We begin on the surface of a DUF1232 domain-containing protein from Flammeovirga. The binder, a helical minibinder, covers a largely hydrophobic stretch of this target: the N-terminal helix, a helix further along the chain, and the loop leading into that second helix, with a few charged side chains among them.

Here is the target: MNYKGIIKYVGEESTKFASKFTEKGFWEKLGKYSQKAGMKLTFYAITLFYTMIDEDTPSSSKLMIMGALGYFIFPVDLIPDIAPGIGFTDDLVALTGAFVNVAMHVKPEHKENALKKMQQFFGGGITIEDVEL

And here is the starting design: SISEEALSYVKNGADAKQIRSLFTKLQVRVRSILANGADPELFNVALMALSVLLKAAKKRAKKTKDKAEQKELESIIFEIFDFHFESIEKYLAQ

Computed backbone of the complex, before any changes:
């Protein structure tokens, strides 16, 4: 009962940013910001990307993921330059919230593919233990 | 409710004292959820409330001209960030 308003609010925000999602924008953001965002945020973002494009993932979960990734790549609503790193806290909270919501649809291969992609951003030698929460 | 307070703060604004107080309540709530079976729906709603509160804190940090308040809000924001990760780690370890 108490949850209906906050679910609606977050859902509306997610839908707003889902329309701004592009694959090109996603990879460009990661290329520019992976070092500042760190390994955990990068891993979750890429894992969610592979979950989103998987045909087995329900459309409602794909929409939620698109909202989180769109929010990640379209920082218009982020606070400018208050302190280093503070601009990515909304992105991380949105991505990890989406991850929890769709966790049952995340397959090992989504994580494996994300880990392989991580090497483009942080170099080799990264293990699941380095990035897993 | 905590969720309704978080919504009010992001929609109507809140100061650092209000945001700190609600964050403390959310920490207790999240820890309780994790200790009592980590119900996925309850946990997800609590994370939504944290994300909304984070947004309210950032909104206030942008508006305030009080340097002491701004520093407190920056602290709150990073504490919410760290708590969010800690909570998800505990949730996934279940």
């Amino acid at each position: 009962m108490n949850y209906k308003g906050i679910i609606k609010y977050v859902g509306e925000e997610s839908t707003k940013f889902a329309s701004k999602f592009t694959e090109k924008g996603f990879w460009e953001k990661l290329g520019k910001y992976s070092q500042k965002a760190g390994m955990k945020l990068t891993f979750y973002a890429i894992t969610l990307f592979y979950t989103m494009i998987d045909e087995d993932t329900p459309s409602s979960s794909k929409l939620m993921i698109m909202g989180a990734l769109g929010y990640f790549i379209f920082p218009v609503d982020l606070i400018p330059d208050i302190a280093p790193g503070i601009g990515f806290t909304d992105d991380l909270v949105a991505l990890t919230g989406a991850f929890v919501n769709v966790a049952m649809h995340v397959k090992p291969e989504h994580k494996e593919n994300a880990l392989k992609k991580m090497q483009q951003f942080f170099g080799g030698g990264i293990t699941i233990e380095d990035v897993e929460l | 409710s905590i969720s309704e307070e978080a919504l009010s703060y992001v929609k109507n604004g809140a100061d650092a004292k209000q945001i700190r107080s609600l964050f403390t309540k959310l920490q207790v709530r999240v820890r309780s959820i994790l200790a009592n079976g980590a119900d996925p729906e309850l946990f997800n709603v609590a994370l939504m409330a944290l994300s909304v509160l984070l947004k309210a804190a950032k909104k206030r940090a942008k508006k305030t001209k009080d340097k002491a308040e701004q520093k407190e809000l920056e602290s709150i924001i990073f504490e919410i960030f760290d708590f969010h990760f800690e909570s998800i780690e505990k949730y996934l370890a279940q």

Every structure and outcome we discuss is computed from models of the complex, and none is measured. Each trial edits the binder and is compared with the best design so far, which we call the parent sequence.

## Trial 1: E74I and F81A

Both edits lie in the binder's fourth helix, where Glu74 rests against target Ile82 and Ile86, and Phe81 against target Thr89 and Leu92. The modelled interaction gets stronger, and we keep the pair. Ile74 now meets target Ile82 and Ala83, while Ala81 retains only Thr89. A hydrophobic loop plausibly prefers isoleucine to a carboxylate, though either edit could be responsible.

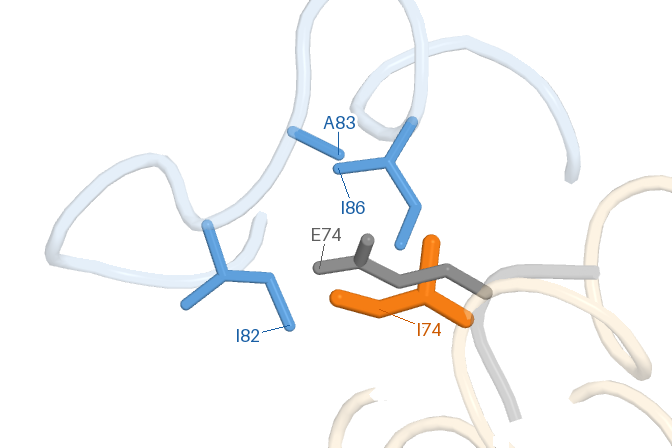
E74I beside target Ile82, Ala83 and Ile86, with the old side chain gray, the new one orange and target residues blue. Dashes in these pictures mark polar contacts in a single prediction; the text counts only contacts that most of the models share.

## Trial 2: L54E and H84Y

Leu54, in the binder's third helix, touches target Asp90, and His84, in the fourth, touches target Val93. This variant ranks worse. Glu54 hydrogen-bonds to target Thr89 but sits near the negative Asp90, while Tyr84 bonds to the target backbone at Val93 and Gly97. Charge repulsion may outweigh the new hydrogen bonds.

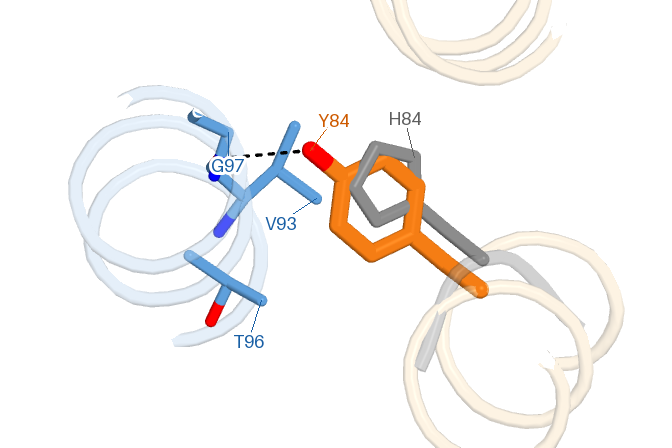
H84Y with target Val93, Thr96 and Gly97.

## Trial 3: S3E and V10Y

Over in the binder's first helix, Ser3 contacts target Ile6 and Val10 contacts target Tyr9. The modelled interface improves, giving us a new parent sequence. Tyr10 lies against Tyr9, and Glu3 only grazes the target, but binder Ser1 and Glu4 gain hydrogen bonds to the backbone of target Asn2 and Gly5. The aromatic pairing or a reseated helix could explain the gain.

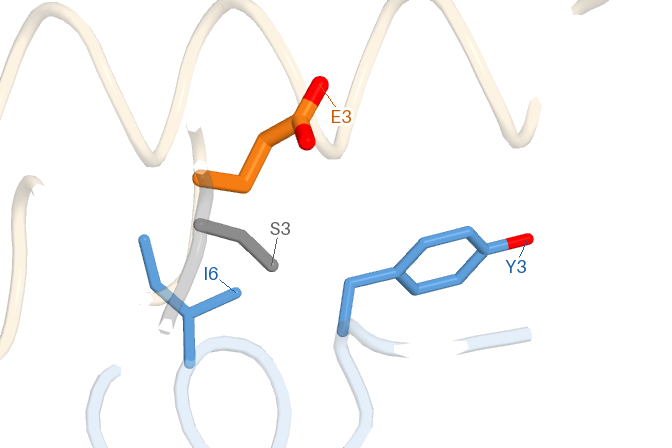
S3E with target Tyr3 and Ile6.

## Trial 4: K55G and F78D

Binder Lys55, in the third helix, leans on target Tyr71, while Phe78, in the fourth, covers target Ala83, Gly85, Ile86 and Thr89. The design ranks far worse, and the binder can no longer be placed reliably. We can only infer that glycine loosens the helix, or that aspartate suits the nonpolar loop poorly.

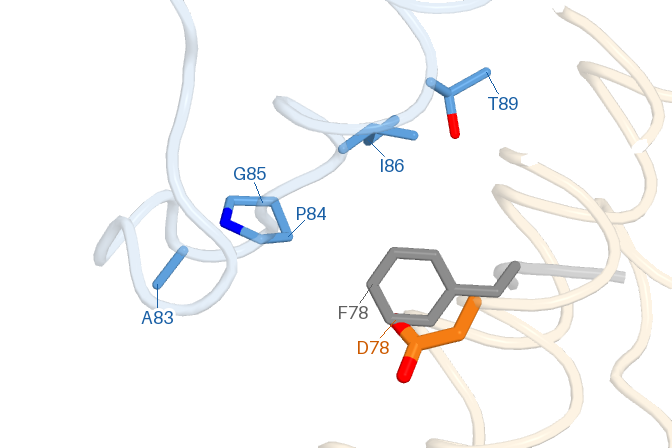
F78D with target Ala83, Pro84, Gly85, Ile86 and Thr89.

## Trial 5: F78K and F85M

We return to binder Phe78 on that loop, along with Phe85, which reaches target Lys40, Thr96 and Leu133. The modelled interaction gets weaker. Lys78 holds on to target Ile86 alone, and Met85 meets target Leu92 and Leu133. Losing the ring's broad cover of the loop is a likely cost, consistent with the aspartate variant.

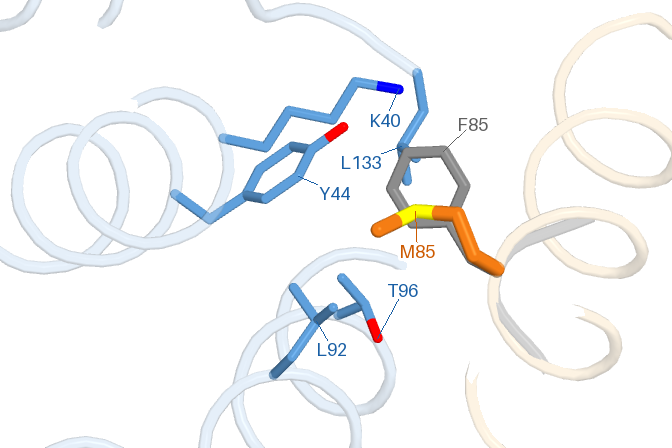
F85M amid target Lys40, Tyr44, Leu92, Thr96 and Leu133.

## Trial 6: L42F and K55G

In the binder's third helix, Leu42 sits against target Tyr3 and Lys55 against target Tyr71. The result ranks far worse, with no dependable arrangement of the complex to inspect. K55G has now featured in two large setbacks, which casts suspicion on a mid-helix glycine, although it came with another edit each time.

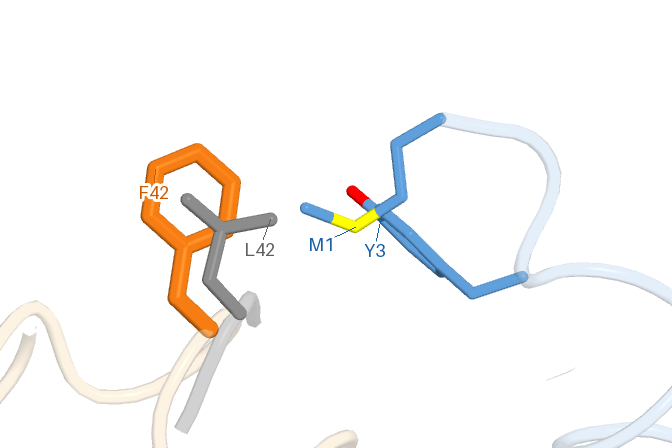
L42F with target Met1 and Tyr3.

## Trial 7: F85L and I88A

Both edits shrink side chains in the binder's fourth helix. Phe85 contacts target Lys40, Thr96 and Leu133, and Ile88 contacts target Thr96 and Val100. The modelled interaction gets stronger, and this becomes the parent sequence. The new residues only skim the target, but binder Phe43 and Leu47 now reach target Val100, and binder Asn44 settles against target Asn101. Less bulk may let the third helix sit closer.

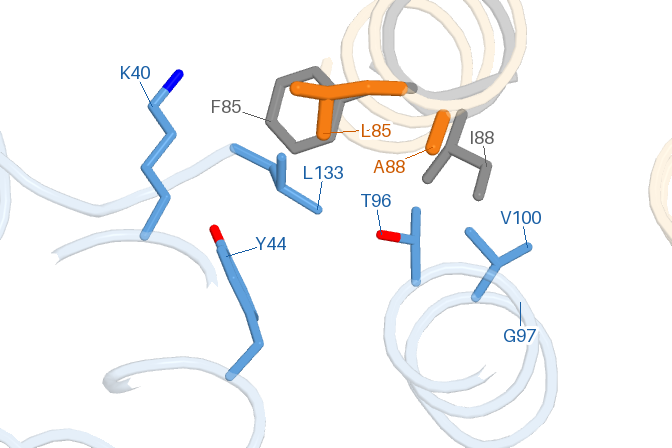
F85L and I88A with target Lys40, Thr96, Val100 and Leu133.

## Trial 8: E4H and A49M

Binder Glu4 lies against target Tyr3 and Gly5 and hydrogen-bonds to the backbone of Gly5 and Ile6. Ala49, in the binder's third helix, just brushes target Ile6. The modelled interface deteriorates. Met49 reaches Ile6, but His4 makes no lasting contact, and binder Ser1 and Glu41 lose their hydrogen bonds. Glutamate probably suits the exposed backbone amides at the start of the target helix better than histidine does.

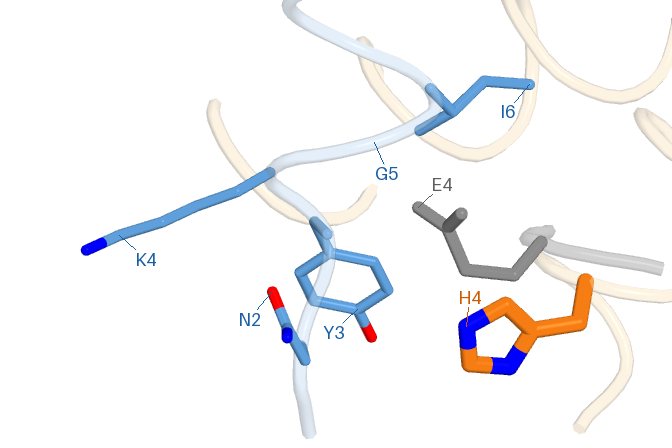
E4H with target Asn2 through Ile6.

## Trial 9: E41L and I77N

Glu41, in the binder's third helix, hydrogen-bonds to target Tyr3, and Ile77, in the fourth, rests on target Ile86 and Thr89. This pair ranks far worse. The model gives no trustworthy placement, so contacts cannot tell us why. Leucine cannot make that side-chain bond and asparagine offers less hydrophobic surface, and either might matter.

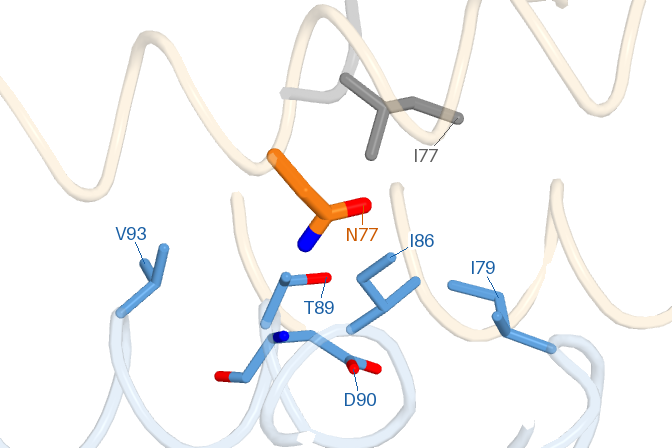
I77N with target Ile79, Ile86, Thr89, Asp90 and Val93.

## Trial 10: L7V and Y91T

Near opposite ends of the binder chain, Leu7 touches target Tyr9 and Tyr91 touches target Val100. The modelled interaction gets much weaker. Val7 contacts target Ile6 and Tyr9, but Thr91 hardly reaches Val100, and binder Asn44 and Val52 lose packing against target Asn101 and Ile6. The missing ring may be costly, and both replacements are beta-branched, which helices tend to disfavor.

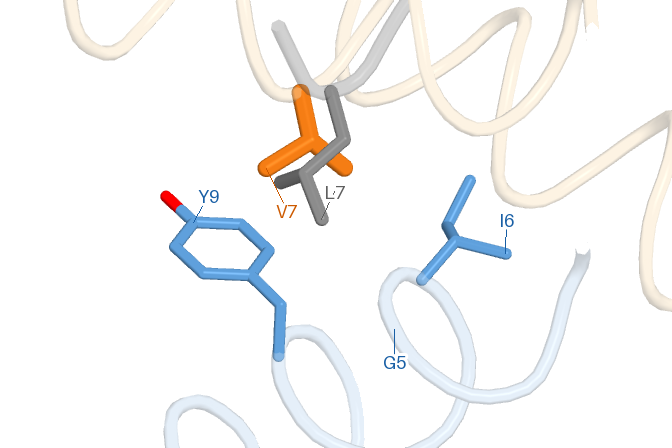
L7V with target Gly5, Ile6 and Tyr9.

## Trial 11: A49G and Q70R

Binder Ala49 makes only glancing contact with target Ile6, as does Gln70, in the fourth helix, with target Ile82. The ranking is essentially unchanged, so the parent sequence stays. Gly49 remains marginal, Arg70 lies against Ile82, and binder Glu41 lets go of target Tyr3. Gains and losses may cancel.

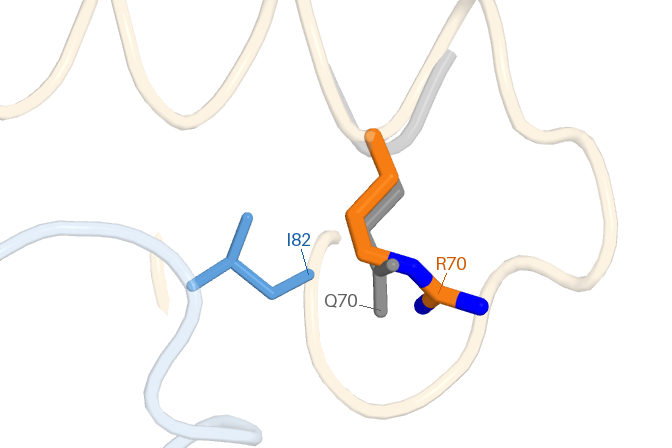
Q70R with target Ile82.

## Trial 12: S1T and A49F

At the binder's tip, Ser1 hydrogen-bonds to the backbone of target Asn2, while Ala49 sits just within reach of target Ile6. The modelled interface deteriorates sharply. Phe49 contacts target Tyr3 and Ile6, but Thr1 finds no stable partner, and binder Glu4 loses its hold on target Tyr3 and Gly5. As with methionine, bulk at position 49 may displace the binder's N-terminus.

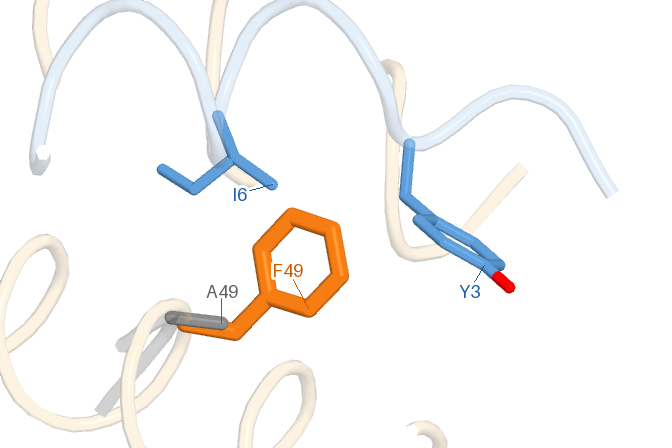
A49F with target Tyr3 and Ile6.

## Trial 13: S51E and L54Q

In the binder's third helix, Ser51 lightly touches target Val93, and Leu54 skims target Thr89, Asp90 and Val93. The variant ranks worse. Glu51 now presses on Val93, Gln54 stays peripheral, and binder Lys62 gains a salt bridge to target Asp77. Placing a charge against valine, or giving up leucine, may cost more than that bridge returns.

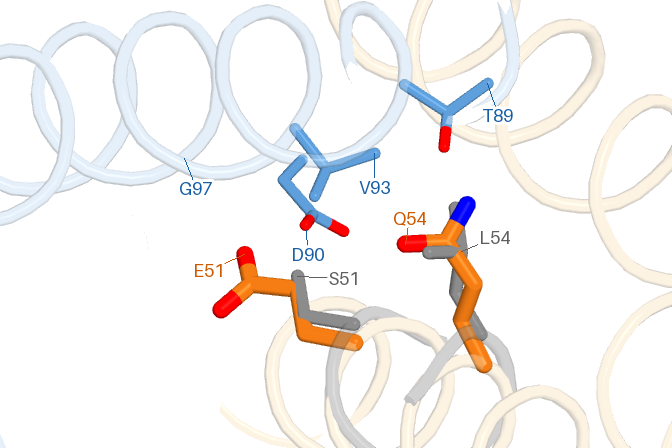
S51E and L54Q with target Thr89, Asp90, Val93 and Gly97.

## Trial 14: I74E and H84I

Binder Ile74 contacts target Ile82, and binder His84 contacts target Val93 and Thr96. Here the modelled interaction becomes much weaker. Both replacements keep those partners, so their contacts explain little, though binder Glu41 and Leu92 lose packing against target Tyr3 and Val100. A penalty for returning charge to the hydrophobic loop would agree with the first trial.

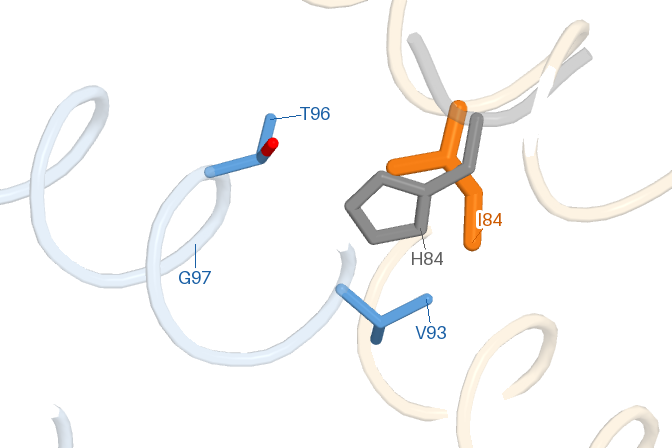
H84I with target Val93, Thr96 and Gly97.

## Trial 15: N44H and H84N

Binder Asn44 hydrogen-bonds to target Asn101, while His84 again starts on target Val93 and Thr96. The design ranks worse than the parent sequence. His44 preserves the bond, but Asn84 loses Thr96, and binder Leu47 leaves target Val100. Histidine may fit position 84 better than tyrosine, isoleucine or asparagine, although none was tried alone.

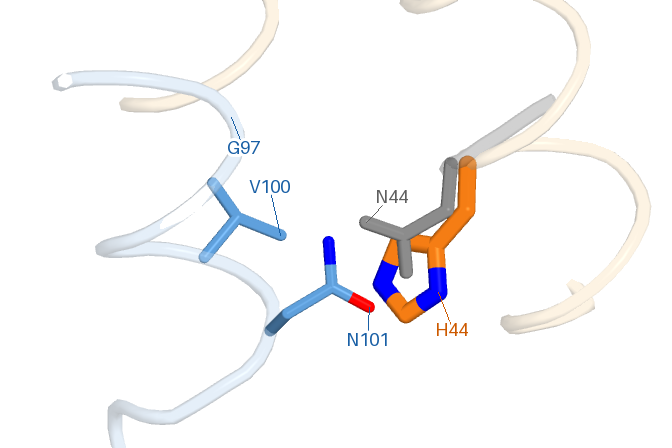
N44H with target Gly97, Val100 and Asn101.

## Trial 16: K11L and V45I

Lys11, in the binder's first helix, grazes target Tyr9, and Val45, in the third, sits against target Tyr3 and Ile7. The ranking holds about level, and we carry neither edit forward. Leu11 has no persistent contact, and Ile45 keeps the same partners. New contacts at the binder's N-terminus may offset those lost by its Glu41 and Met48.

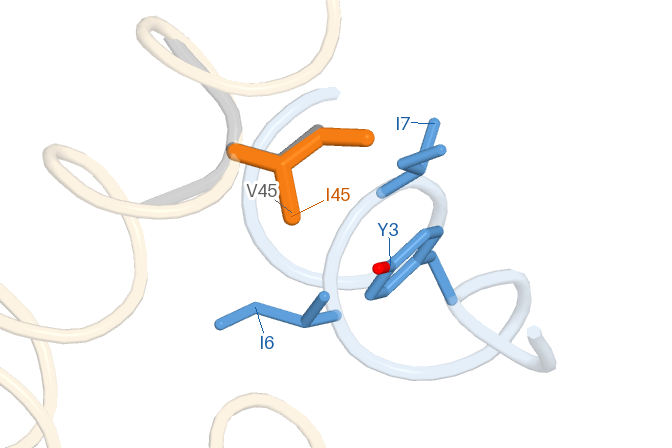
V45I with target Tyr3, Ile6 and Ile7.

## What the target asks of a binder

The best design overall comes from trial 7. It carries S3E, V10Y, E74I, F81A, F85L and I88A, ranks far better than the start, and has a confidently predicted interface.

Here is its sequence: SIEEEALSYYKNGADAKQIRSLFTKLQVRVRSILANGADPELFNVALMALSVLLKAAKKRAKKTKDKAEQKELISIIFEIADFHLESAEKYLAQ

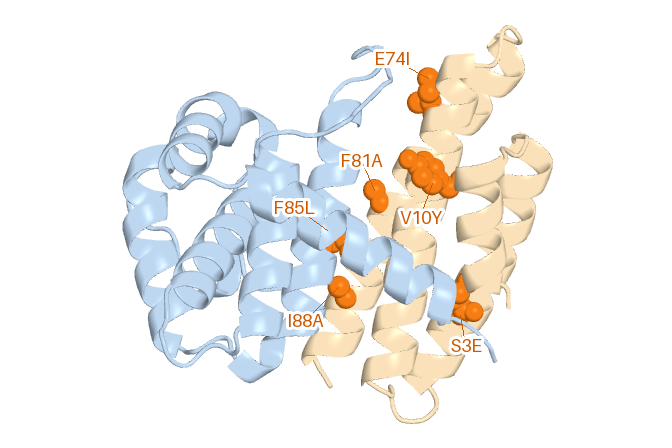
The whole final complex, with the target pale blue, the binder pale orange and side chains that differ from the start as orange spheres.

Because the edits came in pairs, our lessons about single positions are inferences. At the target's N-terminal end, the predictions favor hydrogen-bonding side chains at binder positions 1, 4 and 41, with Leu7 and Tyr10 against target Tyr9. Hydrophobic binder residues at 42, 45, 48 and 52 cover target Tyr3, Ile6 and Ile7.

Along the target's loop, they favor nonpolar binder Ile74, Ile77 and Phe78, with Lys58 pairing with target Asp77 and Asp90. On the following helix, they favor binder His84 against target Val93 and Thr96, Asn44 bonded to target Asn101, and Phe43, Leu47, Tyr91 and Leu92 around target Val100, alongside smaller side chains at binder positions 81, 85 and 88.

The predictions argue against charge at binder positions 51, 74 and 78, polar replacements at 54 and 77, glycine at 55, and bulk at 49, where a gain in local contact came with lost hydrogen bonds elsewhere.